Shaping a nanobody interface against an archaeal glutaredoxin

How can a binder grip a surface where greasy side chains sit beside charged and polar ones? It has to cover the nonpolar patches closely without stranding polar groups away from water. Glutaredoxin 3 from Archaea poses this problem to a nanobody, a single antibody domain. Every structure and binding effect described here is computed, not measured.

Target sequence: MEIEMYYKPGCPFCMAAEKLFLSKKRNPKKINLLELGKDKLEELSEKSGGWKTAPMIFIDGKFYGGYSDVKKLDDEGKLDNILTTQQ

Starting nanobody: EVQLQESGGGLVQAGGSLRLSCAASGSISGDYLMGWYRQAPGKQREVVAVIFSDGLEFYVDSVKGRFTISRDNAKNTVYLQMNSLKPEDTAVYYCNVSLESDPSYQEWGKGTLVTVSS

The predicted pose of the binder on its target:
């Protein structure tokens, strides 16, 4: 199970998202949006349905939105289930 | 719409302290984060500290342990307690509000100058 977080430097919502995952003992893979080439940015736009803000959060390849979306899942008690490894 | 009023800037000697305040007036729908950014001459504006509506706090590494952000939700006011000030903290400090549901929405104060002399 892998968390990918596409972020921008100095973004408070990106910092908050990282801390949320760390509080769940998960280290997100952080990818700096400003270092990506055009082809990768187009791929992310397609996978996210045109998402415009940072962070962009993928869990096991599925797009979950930004900080507020993941925070809402956690407030509703759903994030732990999403992060649980089935083995 | 939201209007932001900063206060508390000024001239202080290195090692000293200042407390910045920023009151938000007007109405905003939804939860919002408040924070402080700063811009030194010849540099880009950078985040200093932010505090979310649920009390979660974040600091840039260069101020961690020296600055403390807090908010009074009843007064819609955010504070920045700046201790152990250094000359490199000299900058115009800006109050900022952003919607937690829509980070592209932002409002900025006019800024307050903090000067730290050696």
């Amino acid at each position: 199970m892998e968390i990918e977080m596409y972020y921008k430097p100095g973004c408070p919502f990106c910092m908050a998202a990282e801390k949320l995952f760390l509080s769940k003992k998960r280290n997100p893979k952080k990818i700096n949006l400003l270092e990506l080439g055009k082809d990768k940015l187009e791929e992310l736009s397609e996978k996210s349905g045109g998402w415009k803000t940072a962070p962009m959060i993928f869990i096991d390849g599925k797009f979950y939105g930004g900080y507020s979306d993941v925070k809402k899942l956690d407030d509703e008690g759903k994030l732990d289930n999403i992060l649980t490894t089935q083995q | 719409e939201v209007q932001l009023q900063e206060s508390g800037g000024g001239l202080v000697q290195a090692g000293g302290s200042l407390r910045l305040s920023c009151a938000a007036s007007g109405s905003i729908s939804g939860d919002y984060l408040m924070g402080w950014y700063r811009q030194a001459p010849g540099k880009q504006r950078e985040v200093v500290a932010v505090i979310f509506s649920d009390g979660l706090e974040f600091y840039v590494d260069s101020v961690k342990g020296r600055f403390t952000i807090s908010r009074d939700n009843a007064k819609n006011t955010v504070y920045l307690q700046m201790n152990s000030l250094k000359p490199e903290d000299t900058a115009v400090y800006y109050c900022n509000v952003s919607l937690e549901s829509d980070p592209s929405y932002q409002e900025w104060g006019k800024g307050t100058l903090v000067t730290v002399s050696s």

Residues are numbered sequentially along each chain, without an antibody numbering scheme. In the starting model, the target's Phe13 is surrounded by the binder's Leu33 in CDR1, Phe52 in CDR2, and Ser98, Glu100 and Pro103 in CDR3, the three recognition loops. CDR2 also lies against the helical stretch from target Pro12 to Lys19 and reaches target Tyr67 and Lys71. Each step alters the template, meaning the best design so far, and is compared with it. Substitutions always refer to the binder.

Carrying Phe52→Ile, the binder is predicted to attach less firmly. The original CDR2 ring rests against target Phe13, Ala16 and Tyr67, whereas the variant cannot be placed reliably. In these surroundings, a smaller branched side chain may leave part of that nonpolar surface uncovered. The starting design remains the template.

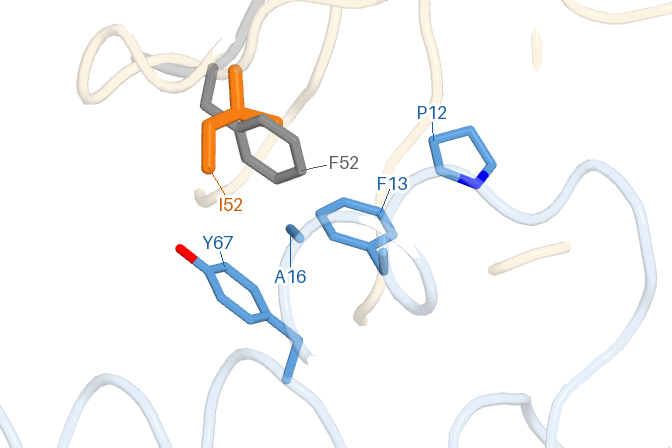
Phe52→Ile near target Pro12, Phe13, Ala16 and Tyr67, with the old side chain gray, the new one orange and target residues blue. Dashes in these pictures mark polar contacts in a single prediction; the text follows the consensus of the predictions, so the two can differ.

Next comes Pro103→Val, which underperforms the template in predicted binding and is dropped. The CDR3 proline touches target Phe13, and with valine the binding position becomes uncertain. Both residues are nonpolar, but proline also restricts the backbone, so the loop may lose some of its shape.

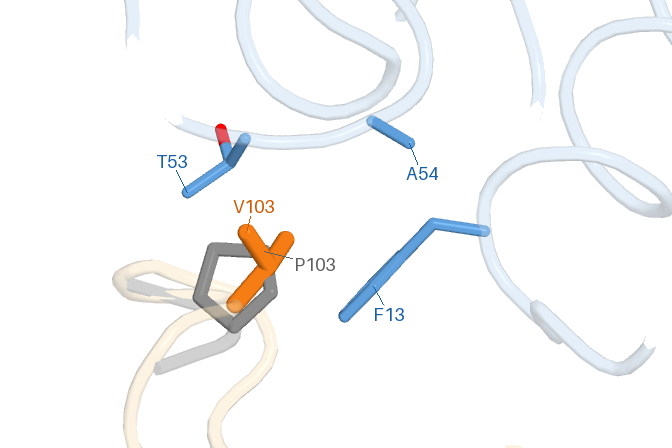
Pro103→Val with target Phe13, Thr53 and Ala54.

Computed binding strength for Val50→Gln/Phe52→Ile/Phe58→Leu/Pro103→Glu is lower than for the template. In CDR2, Val50 had covered target Pro12, and Phe58 had covered target Met15, Ala16 and Lys19. This variant introduces polar groups at nonpolar contacts while removing aromatic rings, and no dependable arrangement emerges. It is discarded, though no single substitution can be blamed.

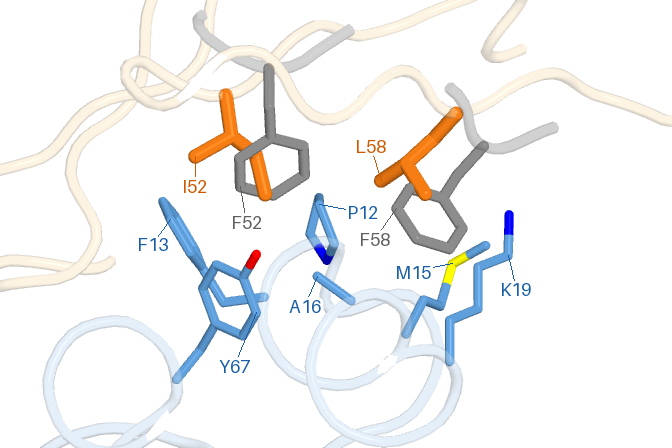
Phe52→Ile and Phe58→Leu with target Pro12, Phe13, Met15, Ala16, Lys19 and Tyr67.

Per the model, Phe52→Leu probably impairs recognition of the target. As with isoleucine, the complex is too uncertain to show what replaces the ring's contacts with target Phe13, Ala16 and Tyr67. Hydrophobicity alone seems insufficient here while the neighboring residues stay as they are, and the template keeps phenylalanine.

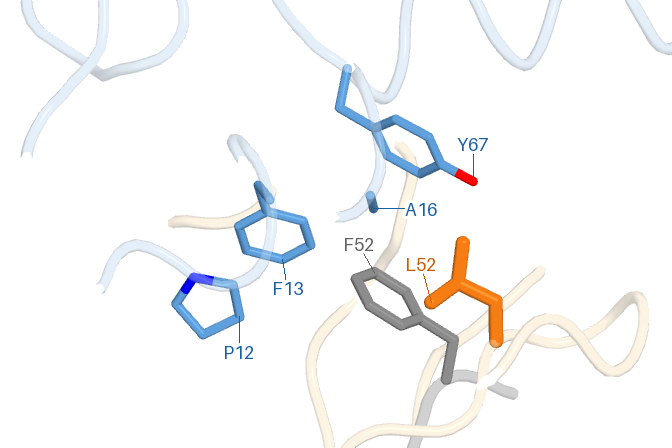
Phe52→Leu with target Pro12, Phe13, Ala16 and Tyr67.

The Asp54→Leu substitution seems to hurt predicted binding. This CDR2 aspartate forms a salt bridge, a pairing of opposite charges, with target Lys71. Leucine offers neither charge nor side-chain hydrogen bonds, which may explain why the variant has no well-defined placement. Aspartate stays.

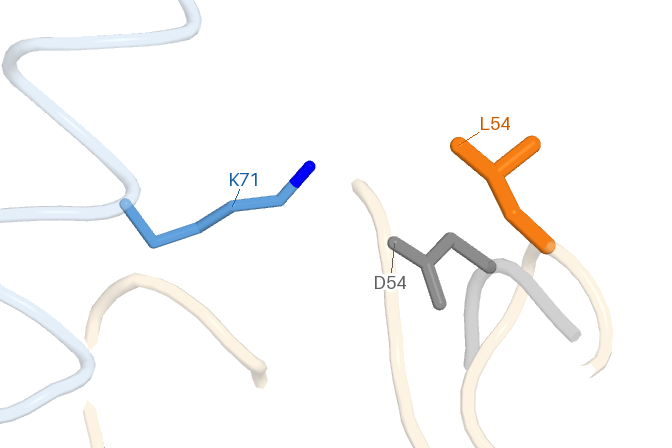
Asp54→Leu with target Lys71.

With Leu33→Ile, the binder is expected to hold the target less firmly. The CDR1 leucine lies against target Phe13, but the isoleucine variant yields no trustworthy complex. These isomers differ in where they branch, so shape is a likelier cause than size. The template is unchanged.

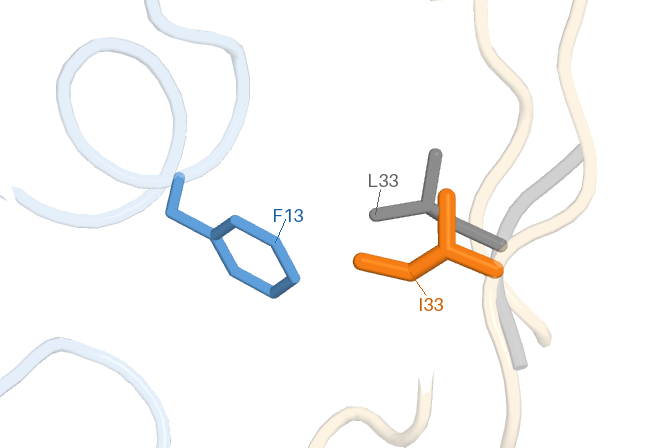
Leu33→Ile with target Phe13.

The Leu56→Val variant roughly matches the template in modelled binding. Leucine in CDR2 leans on target Lys19, whose long hydrocarbon stem can serve as a nonpolar surface. The shorter valine finds no consistent partner, and binder Glu100 also loses touch with target Phe13. Those contacts apparently contribute little in this arrangement, but with nothing gained, valine is not adopted.

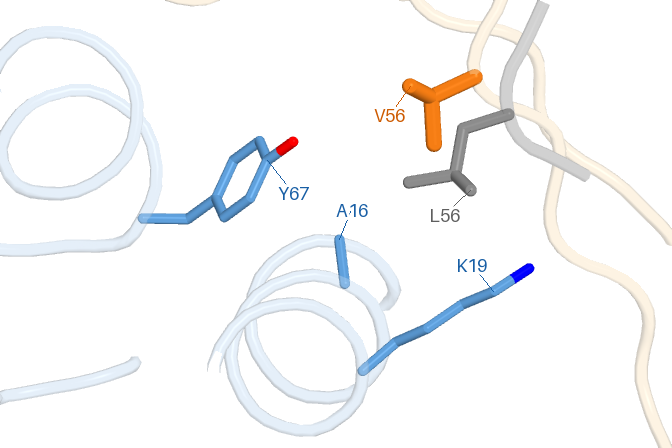
Leu56→Val with target Ala16, Lys19 and Tyr67.

Predicted binding strength for Leu33→Val is about level with the template, which is retained. Valine still reaches target Phe13, although the salt bridge between binder Asp54 and target Lys71 disappears. That bridge may therefore be dispensable, and its loss alone may not explain Asp54→Leu. Valine branches as isoleucine does but is smaller, which hints at limited room at position 33.

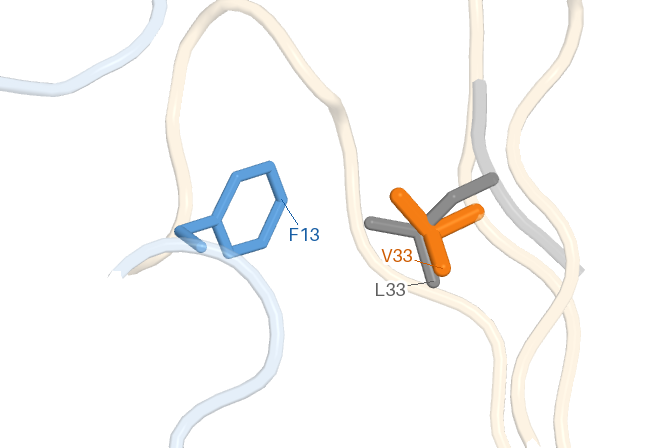
Leu33→Val with target Phe13.

In the model, Val50→Met/Leu56→Ile/Ser98→Ile/Pro103→Phe probably weakens recognition. The original residues meet target Pro12 from position 50, Lys19 from position 56, and Phe13 from positions 98 and 103. The variant cannot be positioned with confidence and is set aside. Added bulk around target Pro12 and Phe13 could cause crowding, but the individual effects are unresolved.

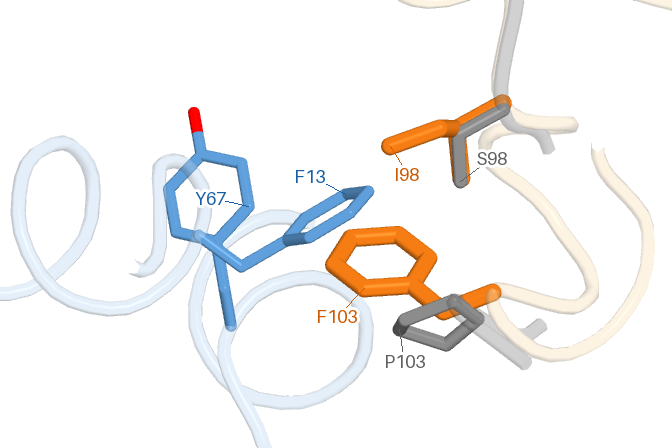
Pro103→Phe and Ser98→Ile with target Phe13 and Tyr67, the variant overlaid on the earlier design's pose.

The Leu33→Ala/Phe52→Ile/Leu56→Met/Ser101→Lys combination seems to help predicted binding, and it becomes the template. Ala33 and Ile52 keep contact with target Phe13 and both gain Pro12. Ile52 retains target Ala16 but gives up Tyr67, while the long, flexible Met56 extends from target Lys19 to Ala16, Leu20 and Tyr67. Lys101 in CDR3 only grazes target Ser68, as serine did, along with Thr53.

Elsewhere, binder Asp54 exchanges its salt bridge for packing and a hydrogen bond with target Tyr67, the backbone of binder Glu57 hydrogen-bonds to target Lys19, and binder Pro103 leaves target Phe13. Smaller side chains may let the binder settle differently while methionine covers the surface vacated by the ring. No substitution earns the credit alone, but Ile52, unfavorable by itself, is clearly acceptable in this company.

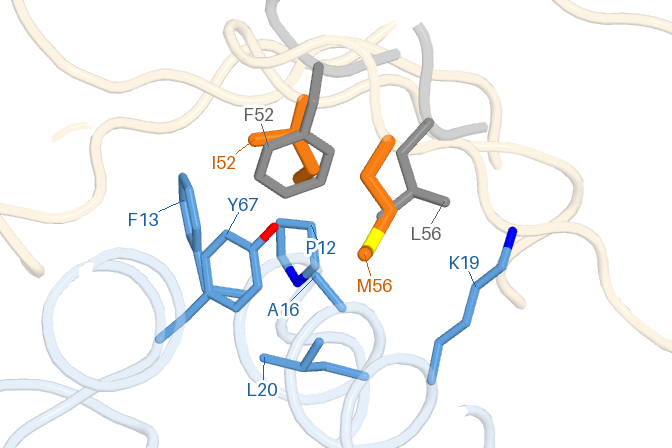
Phe52→Ile and Leu56→Met with target Pro12, Phe13, Ala16, Lys19, Leu20 and Tyr67.

Carrying Leu99→Ile, the binder is predicted to attach more firmly, and this variant takes over as the template. Either CDR3 residue merely brushes target Phe13, so direct contact does not explain the gain. New contacts appear nearby: binder Asp31 with target Ser68, binder Glu100 with target Tyr67, and binder Lys101 with target Trp51. Branching close to the backbone may steady the loop in a useful shape.

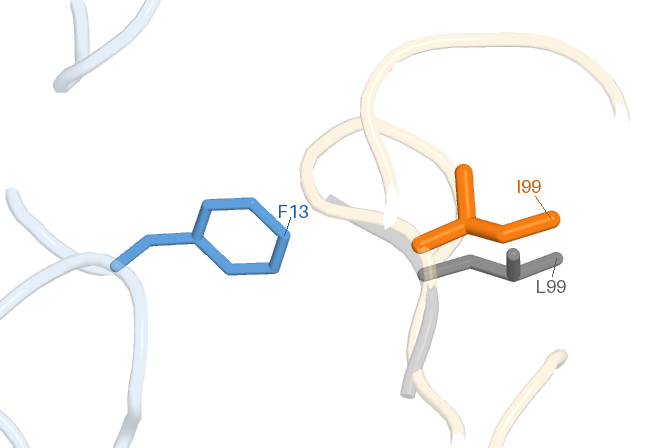
Leu99→Ile with target Phe13.

The next variant, Asp31→Glu/Tyr32→Phe/Val50→Ile/Ile52→Leu, falls short of the template in computed binding and is dropped. In CDR1, Glu31 only skims target Ser68 and Phe13, and position 32 remains marginal. Position 50 still meets target Pro12, but Leu52 trades target Pro12 and Ala16 for Tyr67. Binder Glu100 loses its packing with target Tyr67, and binder Lys101 loses target Trp51 and a hydrogen bond to Ser68. Individually conservative substitutions can apparently add up to a poorer fit.

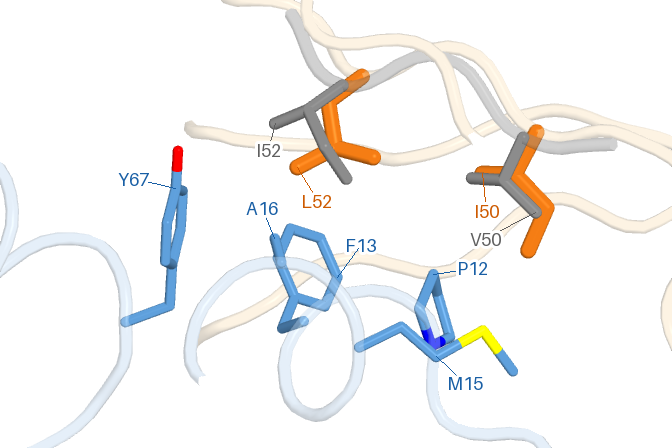
Ile52→Leu and Val50→Ile with target Pro12, Phe13, Met15, Ala16 and Tyr67.

Binding strength for Asp31→Ala/Met56→Lys/Phe58→Ile/Glu100→Gln is predicted to be far lower than for the template, which stands. Before the change, Asp31 meets target Ser68, Met56 spans target Ala16, Lys19 and Tyr67, and Phe58 touches target Met15. Glu100 hydrogen-bonds to the backbone of target Tyr67 and Ser68 and to the Ser68 side chain. The variant has no reliable placement. Putting a positive charge beside target Lys19 and neutralizing Glu100 are both plausible costs, though neither is isolated.

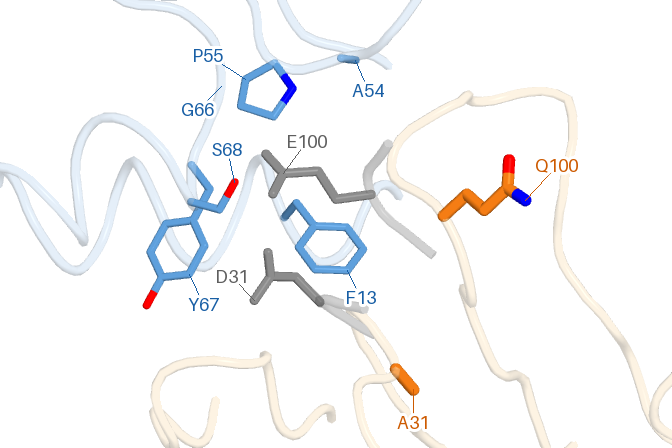
Glu100→Gln and Asp31→Ala with target Phe13, Ala54, Pro55, Gly66, Tyr67 and Ser68, the variant overlaid on the earlier design's pose.

Per the model, Phe58→Leu probably enhances recognition by a large margin, and it joins the template. Phenylalanine at this stage reaches only target Met15, whereas leucine nestles against Pro12, Met15, Ala16 and Lys19. A compact branched side chain seems to follow this helix better than a rigid ring. Leu58 also appeared in an earlier, weaker combination, which shows how a group of substitutions can conceal a potentially useful member.

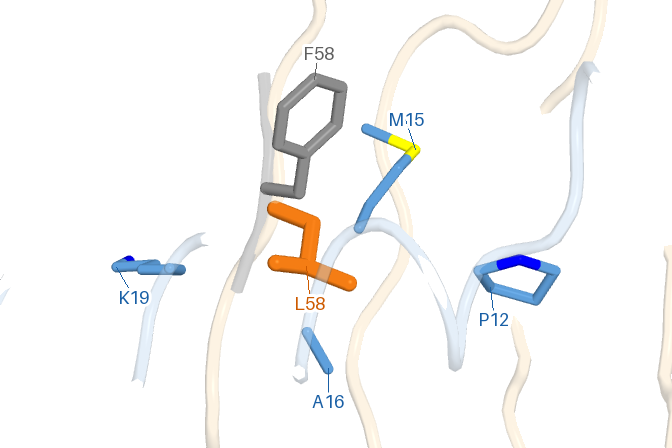
Phe58→Leu with target Pro12, Met15, Ala16 and Lys19.

The Glu100→Phe substitution seems to hurt predicted binding severely and is rejected. The ring touches target Phe13, Gly66 and Ser68 but cannot reproduce glutamate's hydrogen bonds to Tyr67 and Ser68. Binder Lys101 also loses target Trp51 and its salt bridge with Asp69, while binder Asp31 switches from packing to hydrogen bonding with target Ser68. Backbone amides at the start of a helix are good partners for a carboxylate, so glutamate probably acts as a polar anchor here.

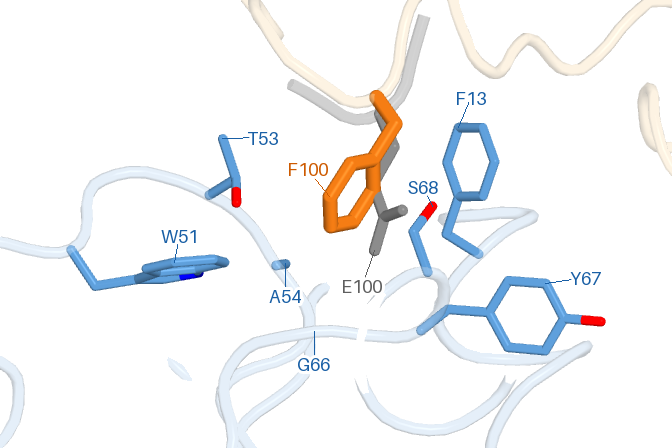
Glu100→Phe with target Phe13, Trp51, Thr53, Ala54, Gly66, Tyr67 and Ser68.

With Ser98→Lys, the binder is expected to attach about as firmly as before. The CDR3 serine now sits at the fringe of target Pro12 and Phe13, while lysine makes fuller contact with Pro12. That contact may be offset by the cost of confining a flexible, charged side chain. The template keeps serine.

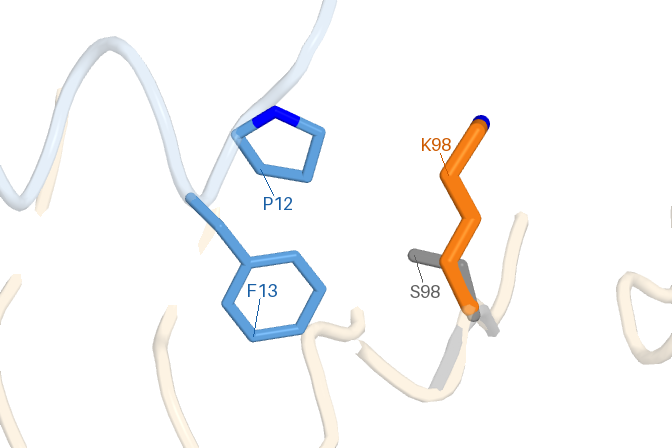
Ser98→Lys with target Pro12 and Phe13.

The Ala33→Leu/Ile52→Phe/Met56→Leu/Lys101→Arg variant greatly underperforms the template in modelled binding and is discarded. It restores the starting residues at 33, 52 and 56. Leu33 touches the same target residues as alanine, Phe52 exchanges target Pro12 for Tyr67, and Leu56 keeps only target Lys19. Arg101 preserves contact with target Trp51 and the Asp69 salt bridge, but not the hydrogen bond to Ser68.

The bridge from binder Asp54 to target Lys71 returns, and binder Glu100 gains target Gly66. However, binder Asp31 leaves target Ser68, and in the framework Tyr37 loses its hydrogen bond to the target's Gly10 backbone and Val47 loses target Met15. Such scattered losses suggest that the bulkier set shifts how the whole binder sits.

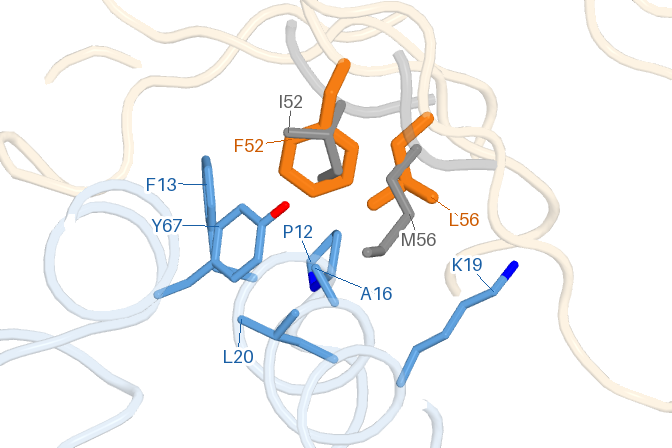
Ile52→Phe and Met56→Leu with target Pro12, Phe13, Ala16, Lys19, Leu20 and Tyr67.

Computed binding strength for Tyr32→Arg is lower than for the template, so tyrosine stays. Both CDR1 side chains make only glancing contact with target Phe13, and the contacts do not explain the result. Tyrosine may help support the binder's own loops.

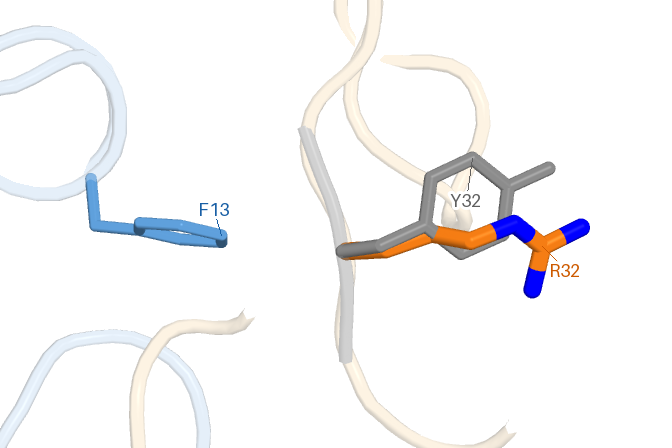
Tyr32→Arg with target Phe13.

The best design overall carries Leu33→Ala/Phe52→Ile/Leu56→Met/Phe58→Leu/Leu99→Ile/Ser101→Lys. It is predicted to bind far better than the starting nanobody, with a confidently modelled interface.

Final nanobody: EVQLQESGGGLVQAGGSLRLSCAASGSISGDYAMGWYRQAPGKQREVVAVIISDGMELYVDSVKGRFTISRDNAKNTVYLQMNSLKPEDTAVYYCNVSIEKDPSYQEWGKGTLVTVSS

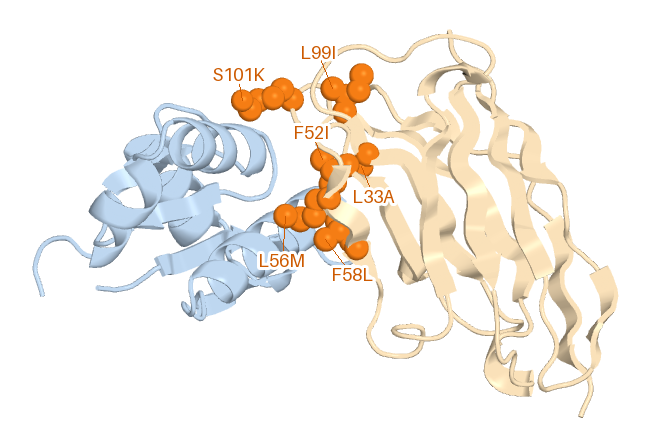
The whole final complex, with the target pale blue, the binder pale orange and side chains that differ from the start as orange spheres.

Against this target, the predictions favor closely fitting, nonaromatic cover for the helix bearing Pro12, Phe13, Met15, Ala16 and Lys19. The binder supplies it with a small Ala33, branched Val47, Val50, Ile52 and Leu58, and a flexible Met56 that also reaches target Tyr67. Leu58 is the largest single gain, while Ala33, Ile52 and Met56 are supported only as part of a set.

Beside that patch, the predictions favor polar partners: binder Glu100 for the target's Tyr67 and Ser68 backbone, and binder Lys101 for target Ser68 and Asp69, with its side chain lying along Trp51. Hydrogen bonds from binder Tyr37, Asp54 and Glu57 complete the interface, and Ile99 appears to help indirectly. The substitutions to avoid are a ring in place of Glu100, leucine at 54, arginine at 32, and a return to phenylalanine at 58 or to the bulkier set around target Phe13. Valine at 103 was also unfavorable in the starting design. The salt bridge to target Lys71 need not be preserved, since the designs with the strongest predicted binding do without it.